# Fitting an antibody to a CheY-like receiver domain

A surface that mixes exposed hydrocarbon with carboxylate groups poses a chemical problem. Covering the hydrocarbon releases water, but it can also strip water from the neighbouring charges, which then need other partners. The target here, a CheY-like receiver domain from Erythrobacteraceae, presents such a surface to an antibody Fv.

Target sequence: MTGRFKILIVEDEAFICMDLVDLFEDAGFETLEAFHAEEAFKIMADSRDGIDLLLTDINLGQGPDGWDVARKSRELLGELPIIFVSEDSQCDWEKQYISKSVMFAKPVQGKDLLEAVNAAIK

Starting design: VH: EVQLVESGGGLVQPGGSLRLSCAASGLTVRKLTLSWVRQAPGKGLEWVSVFYPSGLTSNADSVKGRFTISRDNSKNTLYLQMNSLRAEDTAVYYCARSGFQGYLDVWGQGTTVTVSS VL: DIQMTQSPSSLSASVGDRVTITCRASQSINSVLNWYQQKPGKAPKLLIYAASNLASGVPSRFSGSGSGTDFTLTISSLQPEDFAIYYCQEKDIRTAISTFGPGTKVDIK

The predicted pose of the binder on its target:
């Protein structure tokens, strides 16, 4: 028996991140949050590595981006579902292939994120 | 079931200070997003402040610099420290649980603050 | 800051009437709008969240609609317990600032 399904949320706009936490906690998921990539790397490396899904914004401000977070998750956590959120509907898919992932363009509806997470746990 | 109980209201002079408490039960306050909302006598609702589980806060412009929202996890309680009080701060102060996109689904009974010279 | 208005500010209605209350935002709020009912001496009660979703335990005669700047709360057949003040509320997701509308009072005719 494992605990609740756990989502790592990586979002550099803090209040948007907190809204996502509210969304998933209300739906019965456990959440971990990071406001930048290096914080996400630490969380993935710590003893709390029972992460079941990664949700990350691609643009994380200064430093590593959501692609870097996704690649690190493959290194540290193996093959887990990844949801990307992007402000730009055009992205560098040709340069940045990540398996078991989906992408949403902003603005994204909460119901669409919940549907994607629920599909991923099957 | 989450329940919220406010306390600490009272009569205070302009320029004075007061600390309101919101005691939570049913869930740890560490996991709750909680807001303060006030209502002046005969007036509408006015949002005051929010405290997120991460420790992030936001305050209405009308109270920024004067009110501080904080949390004590060991007491399962949220606080609103109100300084430099003004007559227009006179209101019933509600503590409320915030959900996704700011809906407020659990409310306390309110505590009354009266600022009068 | 987003400014919220409500229309009408008050209305008188009879039991059984269909009642419509409008909330307008000064700029688009992308369906991030909630509705509350408040009776005298009581805390507000959530009715509708995210423009159109009925909160738990709220009768089906209440419904919400709208998007962008214009939102509507409808009571399909007014009951005696529905005489109250109704508030809309939005949240700016980037600043976490919330704004309530000024309220609409529904009175017995």
């Amino acid at each position: 028996m494992t605990g609740r399904f756990k989502i790592l949320i990586v979002e550099d706009e803090a209040f948007i991140c907190m809204d996502l936490v509210d969304l998933f906690e209300d739906a019965g998921f456990e959440t971990l949050e990071a406001f930048h990539a290096e914080e996400a790397f630490k969380i993935m490396a710590d003893s709390r590595d029972g992460i079941d899904l990664l949700l990350t914004d691609i643009n994380l401000g200064q430093g590593p981006d959501g692609w870097d977070v996704a690649r690190k998750s493959r290194e540290l956590l193996g093959e887990l579902p990844i949801i990307f959120v992007s402000e730009d509907s055009q992205c560098d898919w040709e340069k940045q292939y990540i398996s078991k992932s989906v992408m949403f363009a902003k603005p994204v509806q909460g119901k669409d994120l919940l549907e994607a997470v629920n599909a991923a746990i099957k | 079931e989450v329940q919220l109980v406010e306390s600490g209201g009272g009569l205070v002079q302009p320029g004075g200070s007061l600390r309101l408490s919101c005691a939570a039960s049913g869930l740890t306050v560490r996991k709750l997003t909680l807001s303060w909302v006030r209502q002046a006598p005969g007036k509408g609702l006015e949002w005051v402040s929010v405290f997120y589980p991460s420790g992030l806060t936001s305050n209405a412009d009308s109270v920024k610099g004067r009110f501080t929202i904080s949390r004590d996890n060991s007491k399962n309680t949220l606080y609103l420290q109100m300084n430099s009080l003004r007559a227009e701060d006179t209101a019933v102060y509600y503590c409320a649980r915030s959900g996704f996109q700011g809906y407020l689904d659990v409310w306390g009974q309110g505590t009354t603050v009266t600022v009068s010279s | 800051d987003i400014q919220m208005t409500q229309s009408p500010s008050s209305l008188s209605a009879s039991v059984g009437d269909r009642v419509t209350i409008t909330c307008r935002a000064s700029q688009s709020i992308n369906s991030v709008l909630n509705w509350y009912q408040q009776k005298p001496g009581k805390a507000p009660k959530l009715l509708i969240y995210a423009a159109s979703n009925l909160a738990s335990g709220v009768p089906s005669r209440f419904s919400g609609s709208g998007s962008g700047t214009d939102f509507t709360l409808t009571i399909s057949s007014l009951q005696p317990e529905d005489f109250a003040i109704y508030y809309c509320q939005e949240k700016d997701i980037r600043t976490a600032i919330s704004t309530f509308g000024p309220g609409t009072k529904v009175d017995i005719k």

All structures and binding effects described here are computed rather than measured. HC and LC denote the antibody's heavy and light chains, residues with neither label belong to the target, and numbering is sequential along each chain. Each mutant is made from the working design, the best so far, and replaces it only if predicted to bind better.

## The helix from Ala14 to Leu23

The first mutant changes HC threonine 33 to arginine and HC tyrosine 52 to tryptophan. The threonine, in CDR-H1, hydrogen-bonds to Asp22, and the tyrosine, in CDR-H2, lies against Phe15 and Met18. The mutant's predicted affinity comes out far ahead of the starting design's, and it becomes the working design.

HC Arg33 forms salt bridges with Asp19 and Asp22, while HC Trp52 keeps the old ring's contacts and reaches both aspartates as well. Nearby, HC Leu56 shifts from Ala14 toward Met18, and HC Gln101 gains a hydrogen bond to the backbone of Val108. Pairing the charges while covering more of the helix plausibly explains the gain, though neither mutation is tested alone.

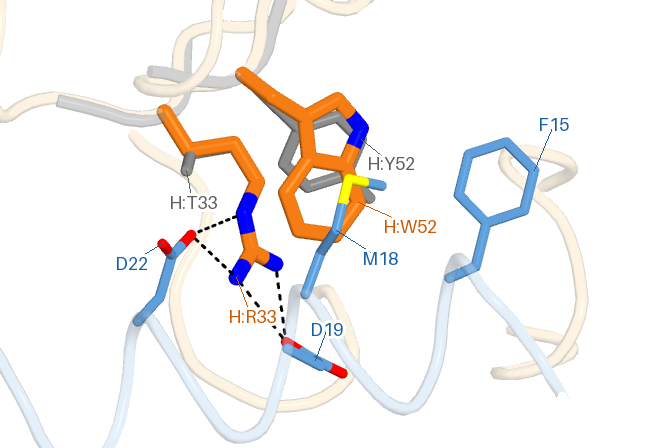
HC threonine 33 to arginine and HC tyrosine 52 to tryptophan near Phe15, Met18, Asp19 and Asp22, with the old binder laid onto the new pose, old side chains gray, new ones orange and target residues blue. Each close-up shows one of several predicted models, with close polar atoms joined by dashes; the text goes by what most predictions agree on, which may be fewer bonds.

In CDR-L3, LC isoleucine 93 to valine shortens a side chain that rests on Ile16. Given this mutation, the mutant is expected to fall short of the working design in binding. Valine still meets Ile16, but LC Ile29 loses touch with Glu87 and LC Val32 with Pro107. In this background, the smaller residue may let the neighbouring CDR-L1 loop settle differently.

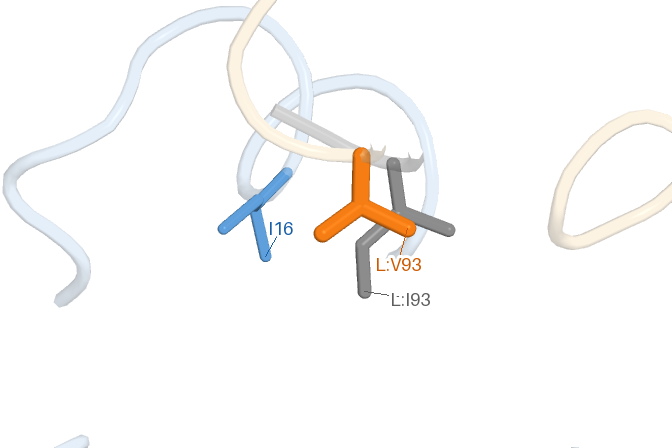
LC isoleucine 93 to valine beside Ile16.

The next mutant combines HC arginine 33 to tyrosine with HC glutamine 101 to lysine. The arginine pairs with Asp19 and Asp22; the glutamine, in CDR-H3, hydrogen-bonds through its own backbone to Asp19 and also bonds to the backbone of Val108. Applied to the working design, the pair strongly disfavors predicted binding. The complex cannot be modelled reliably, so the new contacts are unknown. Tyrosine cannot form salt bridges, which is a likely cost, but the lysine may contribute too.

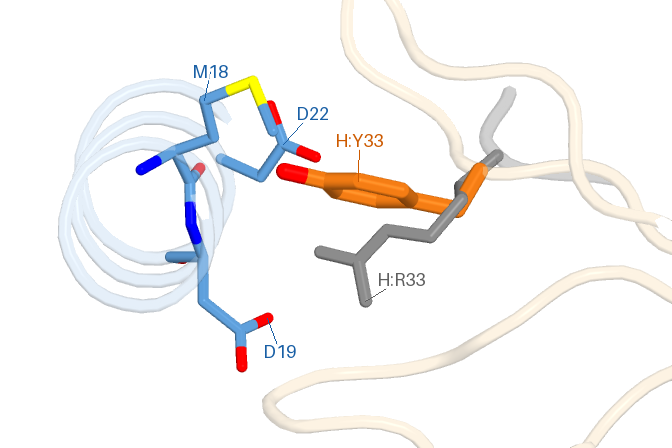
HC arginine 33 to tyrosine near Met18, Asp19 and Asp22, with the mutant laid onto the earlier design's pose.

## The nonpolar patches and their rim

LC alanine 50 to leucine and LC alanine 96 to leucine enlarge a CDR-L2 residue that grazes Gln109 and a CDR-L3 residue that touches Phe15. Set against the working design, the mutant's computed affinity comes out far behind. No dependable binding arrangement emerges. An alanine can mark a place where the chains approach closely, and one or both leucines may lack room.

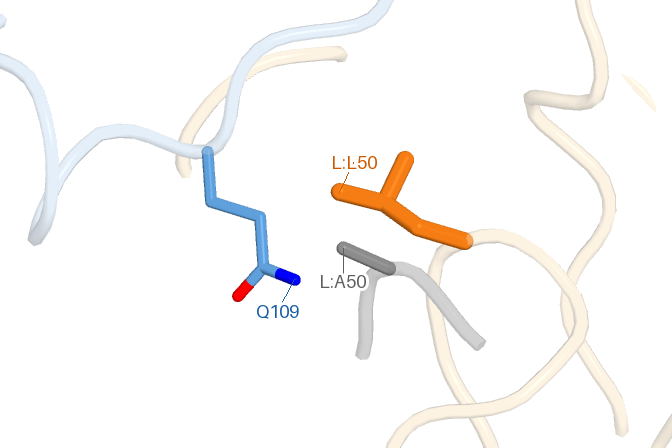
LC alanine 50 to leucine beside Gln109.

HC glycine 99 to phenylalanine adds a ring to CDR-H3, where the glycine only brushes Asp19. This mutant is expected to bind less well than the working design. The ring reaches Leu23 and Asp26, so the added contacts do not explain the result. It may shield a carboxylate from water, or the loop may need a backbone shape that glycine adopts more easily.

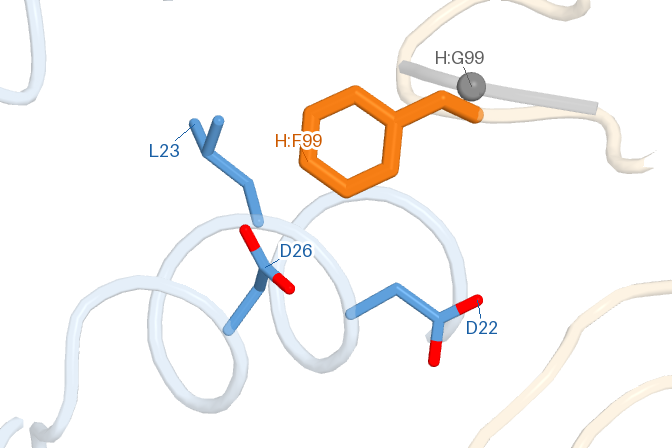
HC glycine 99 to phenylalanine near Asp22, Leu23 and Asp26.

LC valine 32 to methionine replaces the CDR-L1 side chain that sits against Pro107. The mutation greatly disfavors modelled binding and leaves the antibody's placement uncertain. Both residues are nonpolar, so shape is the likely issue: a long, flexible chain may fit poorly where a short, branched one meets the proline ring.

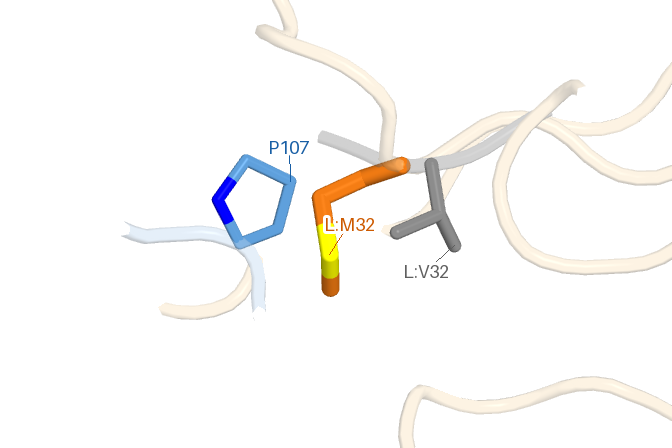
LC valine 32 to methionine beside Pro107.

HC leucine 56 to alanine is paired with HC phenylalanine 100 to isoleucine. The leucine covers Phe15 and Met18, and the phenylalanine, in CDR-H3, lies among Asp19, Leu20, Leu23 and Gly110. In predicted affinity, the mutant comes out far behind the working design, with no trustworthy structure for the complex. Both mutations remove nonpolar surface, probably weakening separate patches at once, and their shares of the loss are unknown.

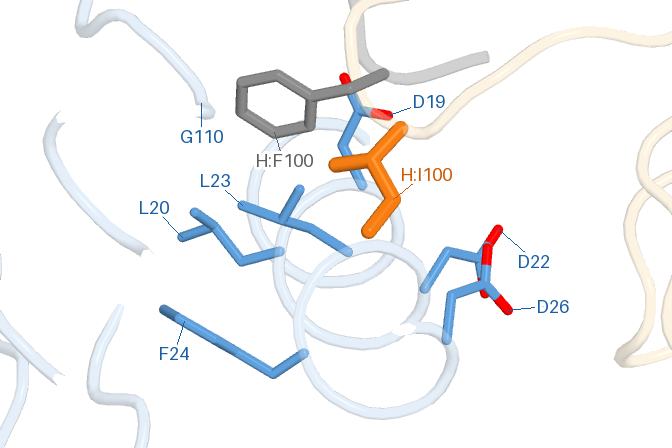
HC phenylalanine 100 to isoleucine near Asp19, Leu20, Leu23 and Gly110, with the mutant laid onto the earlier design's pose.

## CDR-L3, CDR-H3 and their neighbours

LC lysine 91 to histidine alters a CDR-L3 residue that pairs with Asp19 in the starting design but has no persistent target contact in the working design. Given this mutation, the mutant is expected to surpass the working design in binding, and it is carried forward.

The histidine makes no lasting contact either. Elsewhere, HC Ser54 regains a contact with Met18 and LC Arg94 leaves Ile16, shifts that do not readily explain the gain. One possibility is that, with HC Arg33 now serving Asp19, a mostly neutral residue is easier to accommodate than a second positive charge.

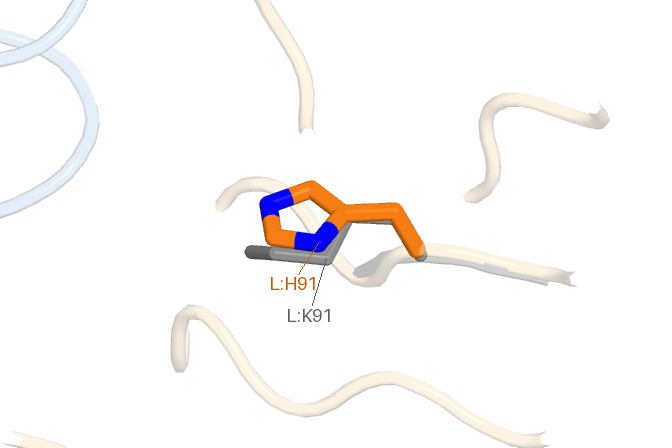
LC lysine 91 to histidine, with no target residue close enough to be drawn.

The following mutant joins HC glutamine 101 to phenylalanine with LC asparagine 53 to glycine. The glutamine bonds to Asp19 and Val108, and the asparagine, in CDR-L2, hydrogen-bonds to Gln109 and Lys111. Together, the mutations sharply disfavor computed binding, and the model finds no convincing way to seat the antibody. Neither new residue offers side-chain hydrogen bonds, so the stretch from Val108 to Lys111 probably loses polar partners from both chains.

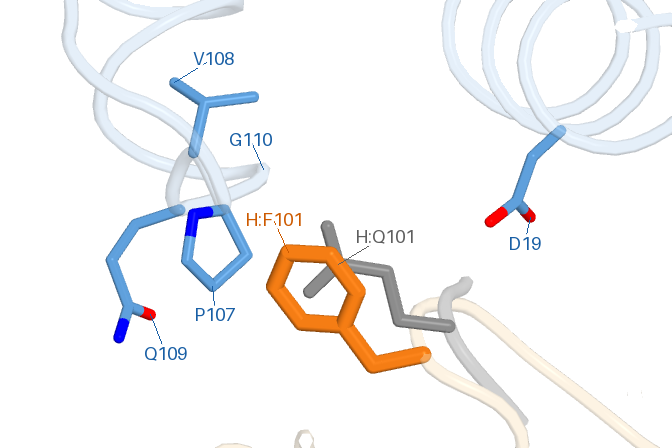
HC glutamine 101 to phenylalanine near Asp19, Pro107, Val108, Gln109 and Gly110, with the mutant laid onto the earlier design's pose.

HC leucine 104 to methionine, at a CDR-H3 position with no regular target contact, is combined with LC isoleucine 93 to valine, next to Ile16. The predicted affinity comes out about even with the working design's. The methionine stays clear of the target and the valine keeps Ile16, while LC Val32 loses Pro107. Both exchanges preserve nonpolar character, which may be enough here.

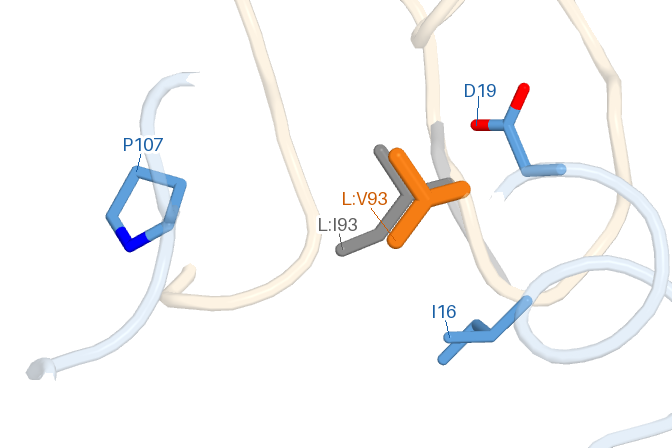
LC isoleucine 93 to valine, from the double mutant, near Ile16, Asp19 and Pro107.

LC isoleucine 93 to valine is then made alone, again shortening the residue against Ile16. The mutant is expected to roughly equal the working design in binding. Its contacts change just as in the preceding mutant, suggesting that HC Met104 has little effect. The same valine was unfavorable alongside LC Lys91, so its cost appears to depend on the rest of the loop.

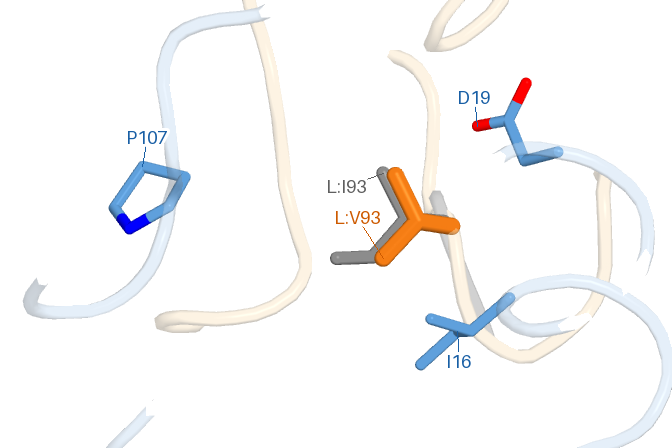
LC isoleucine 93 to valine, as a single mutation, near Ile16, Asp19 and Pro107.

HC proline 53 to lysine and LC isoleucine 93 to arginine put positive charges at positions touching Asp22 and Ile16, respectively. Applied to the working design, they are predicted to be about binding-neutral. Both contacts persist and the lysine adds a salt bridge to Asp26, but HC Ser54 loses Met18 and LC Val32 loses Pro107. The gains and losses may cancel, or the new bridge may be worth little in competition with water.

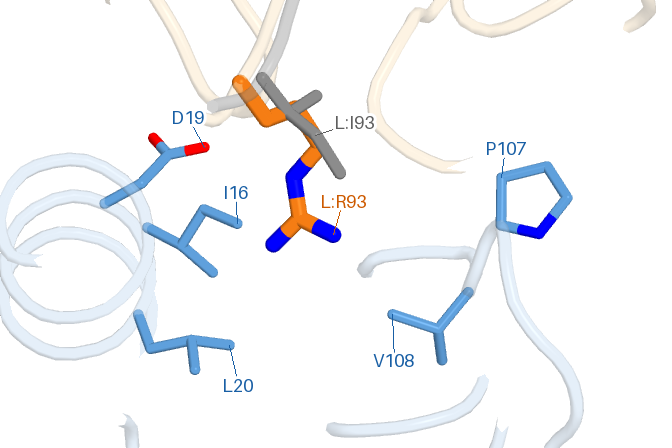
LC isoleucine 93 to arginine near Ile16, Asp19, Leu20, Pro107 and Val108.

HC phenylalanine 100 to tryptophan enlarges the ring lying among Asp19, Leu20, Leu23 and Gly110, while LC isoleucine 93 to serine puts a small polar residue beside Ile16. The mutant's modelled affinity comes out far behind that of the working design.

Tryptophan keeps the old contacts, extends to Val108, Gln109 and Leu113, and hydrogen-bonds to the Val108 backbone. HC Gln101 loses its own bond to that backbone, and the HC Ser54 and LC Val32 contacts also disappear. Serine still touches Ile16 but offers little nonpolar surface. Crowding by the larger ring, poorer cover of Ile16, or both could be responsible.

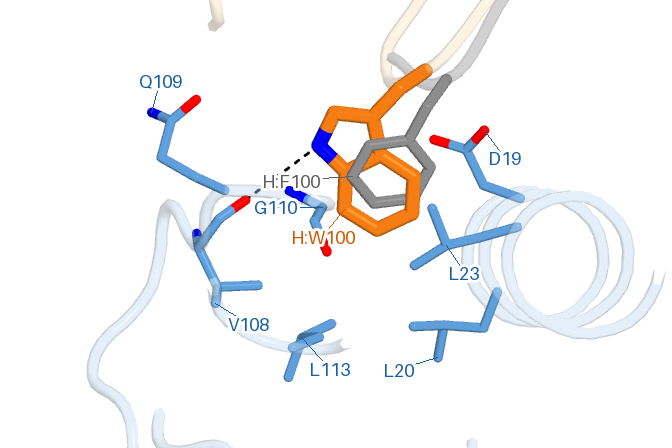
HC phenylalanine 100 to tryptophan near Asp19, Leu20, Leu23, Val108, Gln109, Gly110 and Leu113.

## Around Glu13 and Phe15

LC arginine 94 to valine replaces a CDR-L3 residue that lies along Glu13 and forms salt bridges with it and Glu87. Given this mutation, the mutant is expected to bind about as well as the working design. Valine still touches Glu13, but the bridges are gone. These loop glutamates are probably satisfied nearly as well by water.

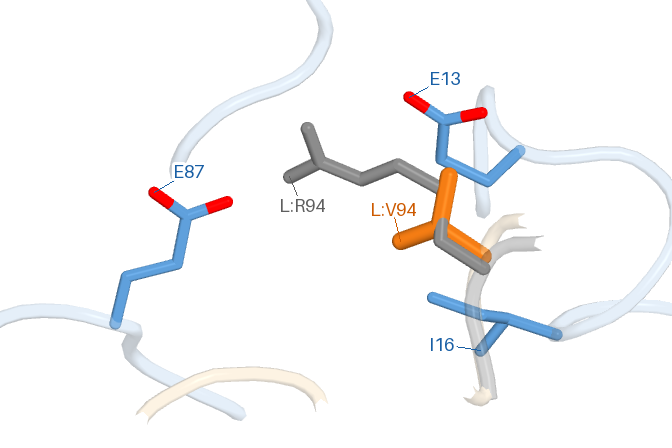
LC arginine 94 to valine near Glu13, Ile16 and Glu87.

HC serine 58 to methionine lengthens a CDR-H2 residue that only skims Phe15. The mutation is essentially binding-neutral in the prediction. Methionine makes fuller contact with the ring, but other binder residues already cover Phe15, perhaps leaving little to gain.

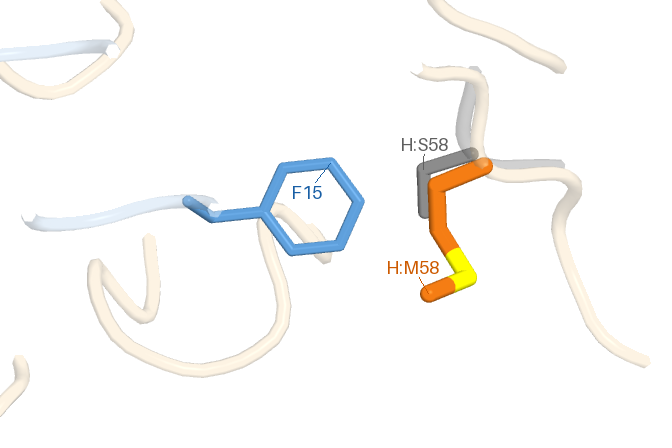
HC serine 58 to methionine beside Phe15.

LC alanine 96 to threonine modestly enlarges another neighbour of Phe15. The computed affinity comes out about even with the working design's. Threonine keeps the contact, while HC Ser54 loses Met18. The position seems to have room for a small branched residue, though this does not settle which leucine hurt the earlier double mutant.

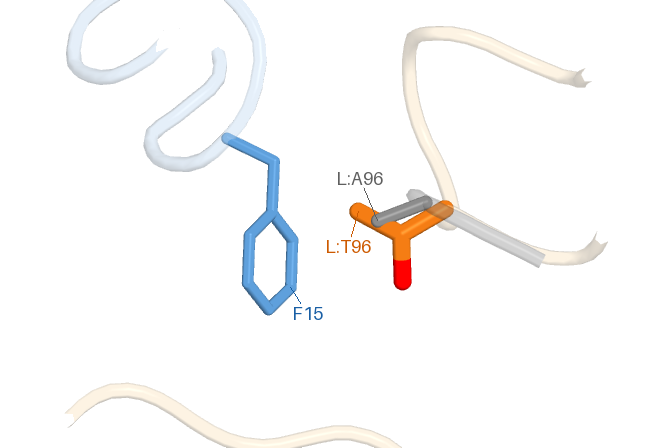
LC alanine 96 to threonine beside Phe15.

## What this target wants from a binder

The best design overall carries HC threonine 33 to arginine, HC tyrosine 52 to tryptophan and LC lysine 91 to histidine. It is predicted to bind far better than the starting design, with a confidently modelled interface.

Final design: VH: EVQLVESGGGLVQPGGSLRLSCAASGLTVRKLRLSWVRQAPGKGLEWVSVFWPSGLTSNADSVKGRFTISRDNSKNTLYLQMNSLRAEDTAVYYCARSGFQGYLDVWGQGTTVTVSS VL: DIQMTQSPSSLSASVGDRVTITCRASQSINSVLNWYQQKPGKAPKLLIYAASNLASGVPSRFSGSGSGTDFTLTISSLQPEDFAIYYCQEHDIRTAISTFGPGTKVDIK

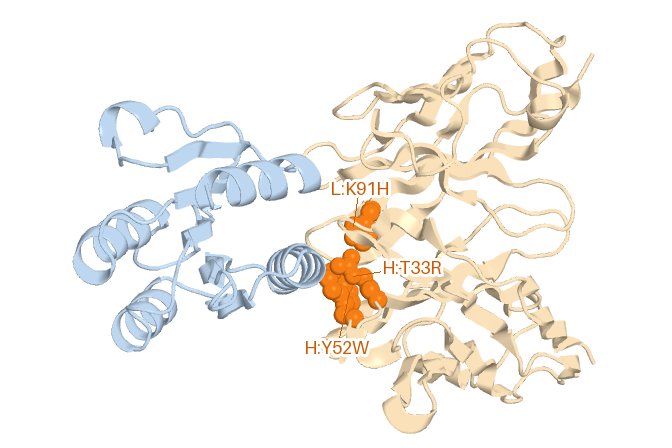
The whole final complex, with the target pale blue, the binder pale orange and the side chains that differ from the start as orange spheres.

The predictions favor a binder that pairs the helix's central charges while covering the hydrocarbon around them. That means arginine at HC 33 for Asp19 and Asp22, together with tryptophan at HC 52 and leucine at HC 56 over Phe15 and Met18, and phenylalanine at HC 100 against Leu20 and Leu23. Along Pro107 to Lys111, they favor compact LC Val32 and LC Ala50 and the hydrogen-bonding amides of HC Gln101 and LC Asn53. Much of this rests on paired mutations, so the individual contributions remain uncertain.

Just behind the contact surface, histidine is preferred to lysine at LC 91. There is latitude at HC 58, HC 104 and LC 94, and, within limits, at LC 93 and LC 96. The predictions argue against a bulky ring at HC 99, a long side chain at LC 32, and combinations that remove the central charge pairs, nonpolar cover or hydrogen bonds. Extra contacts and peripheral salt bridges do not by themselves promise a gain.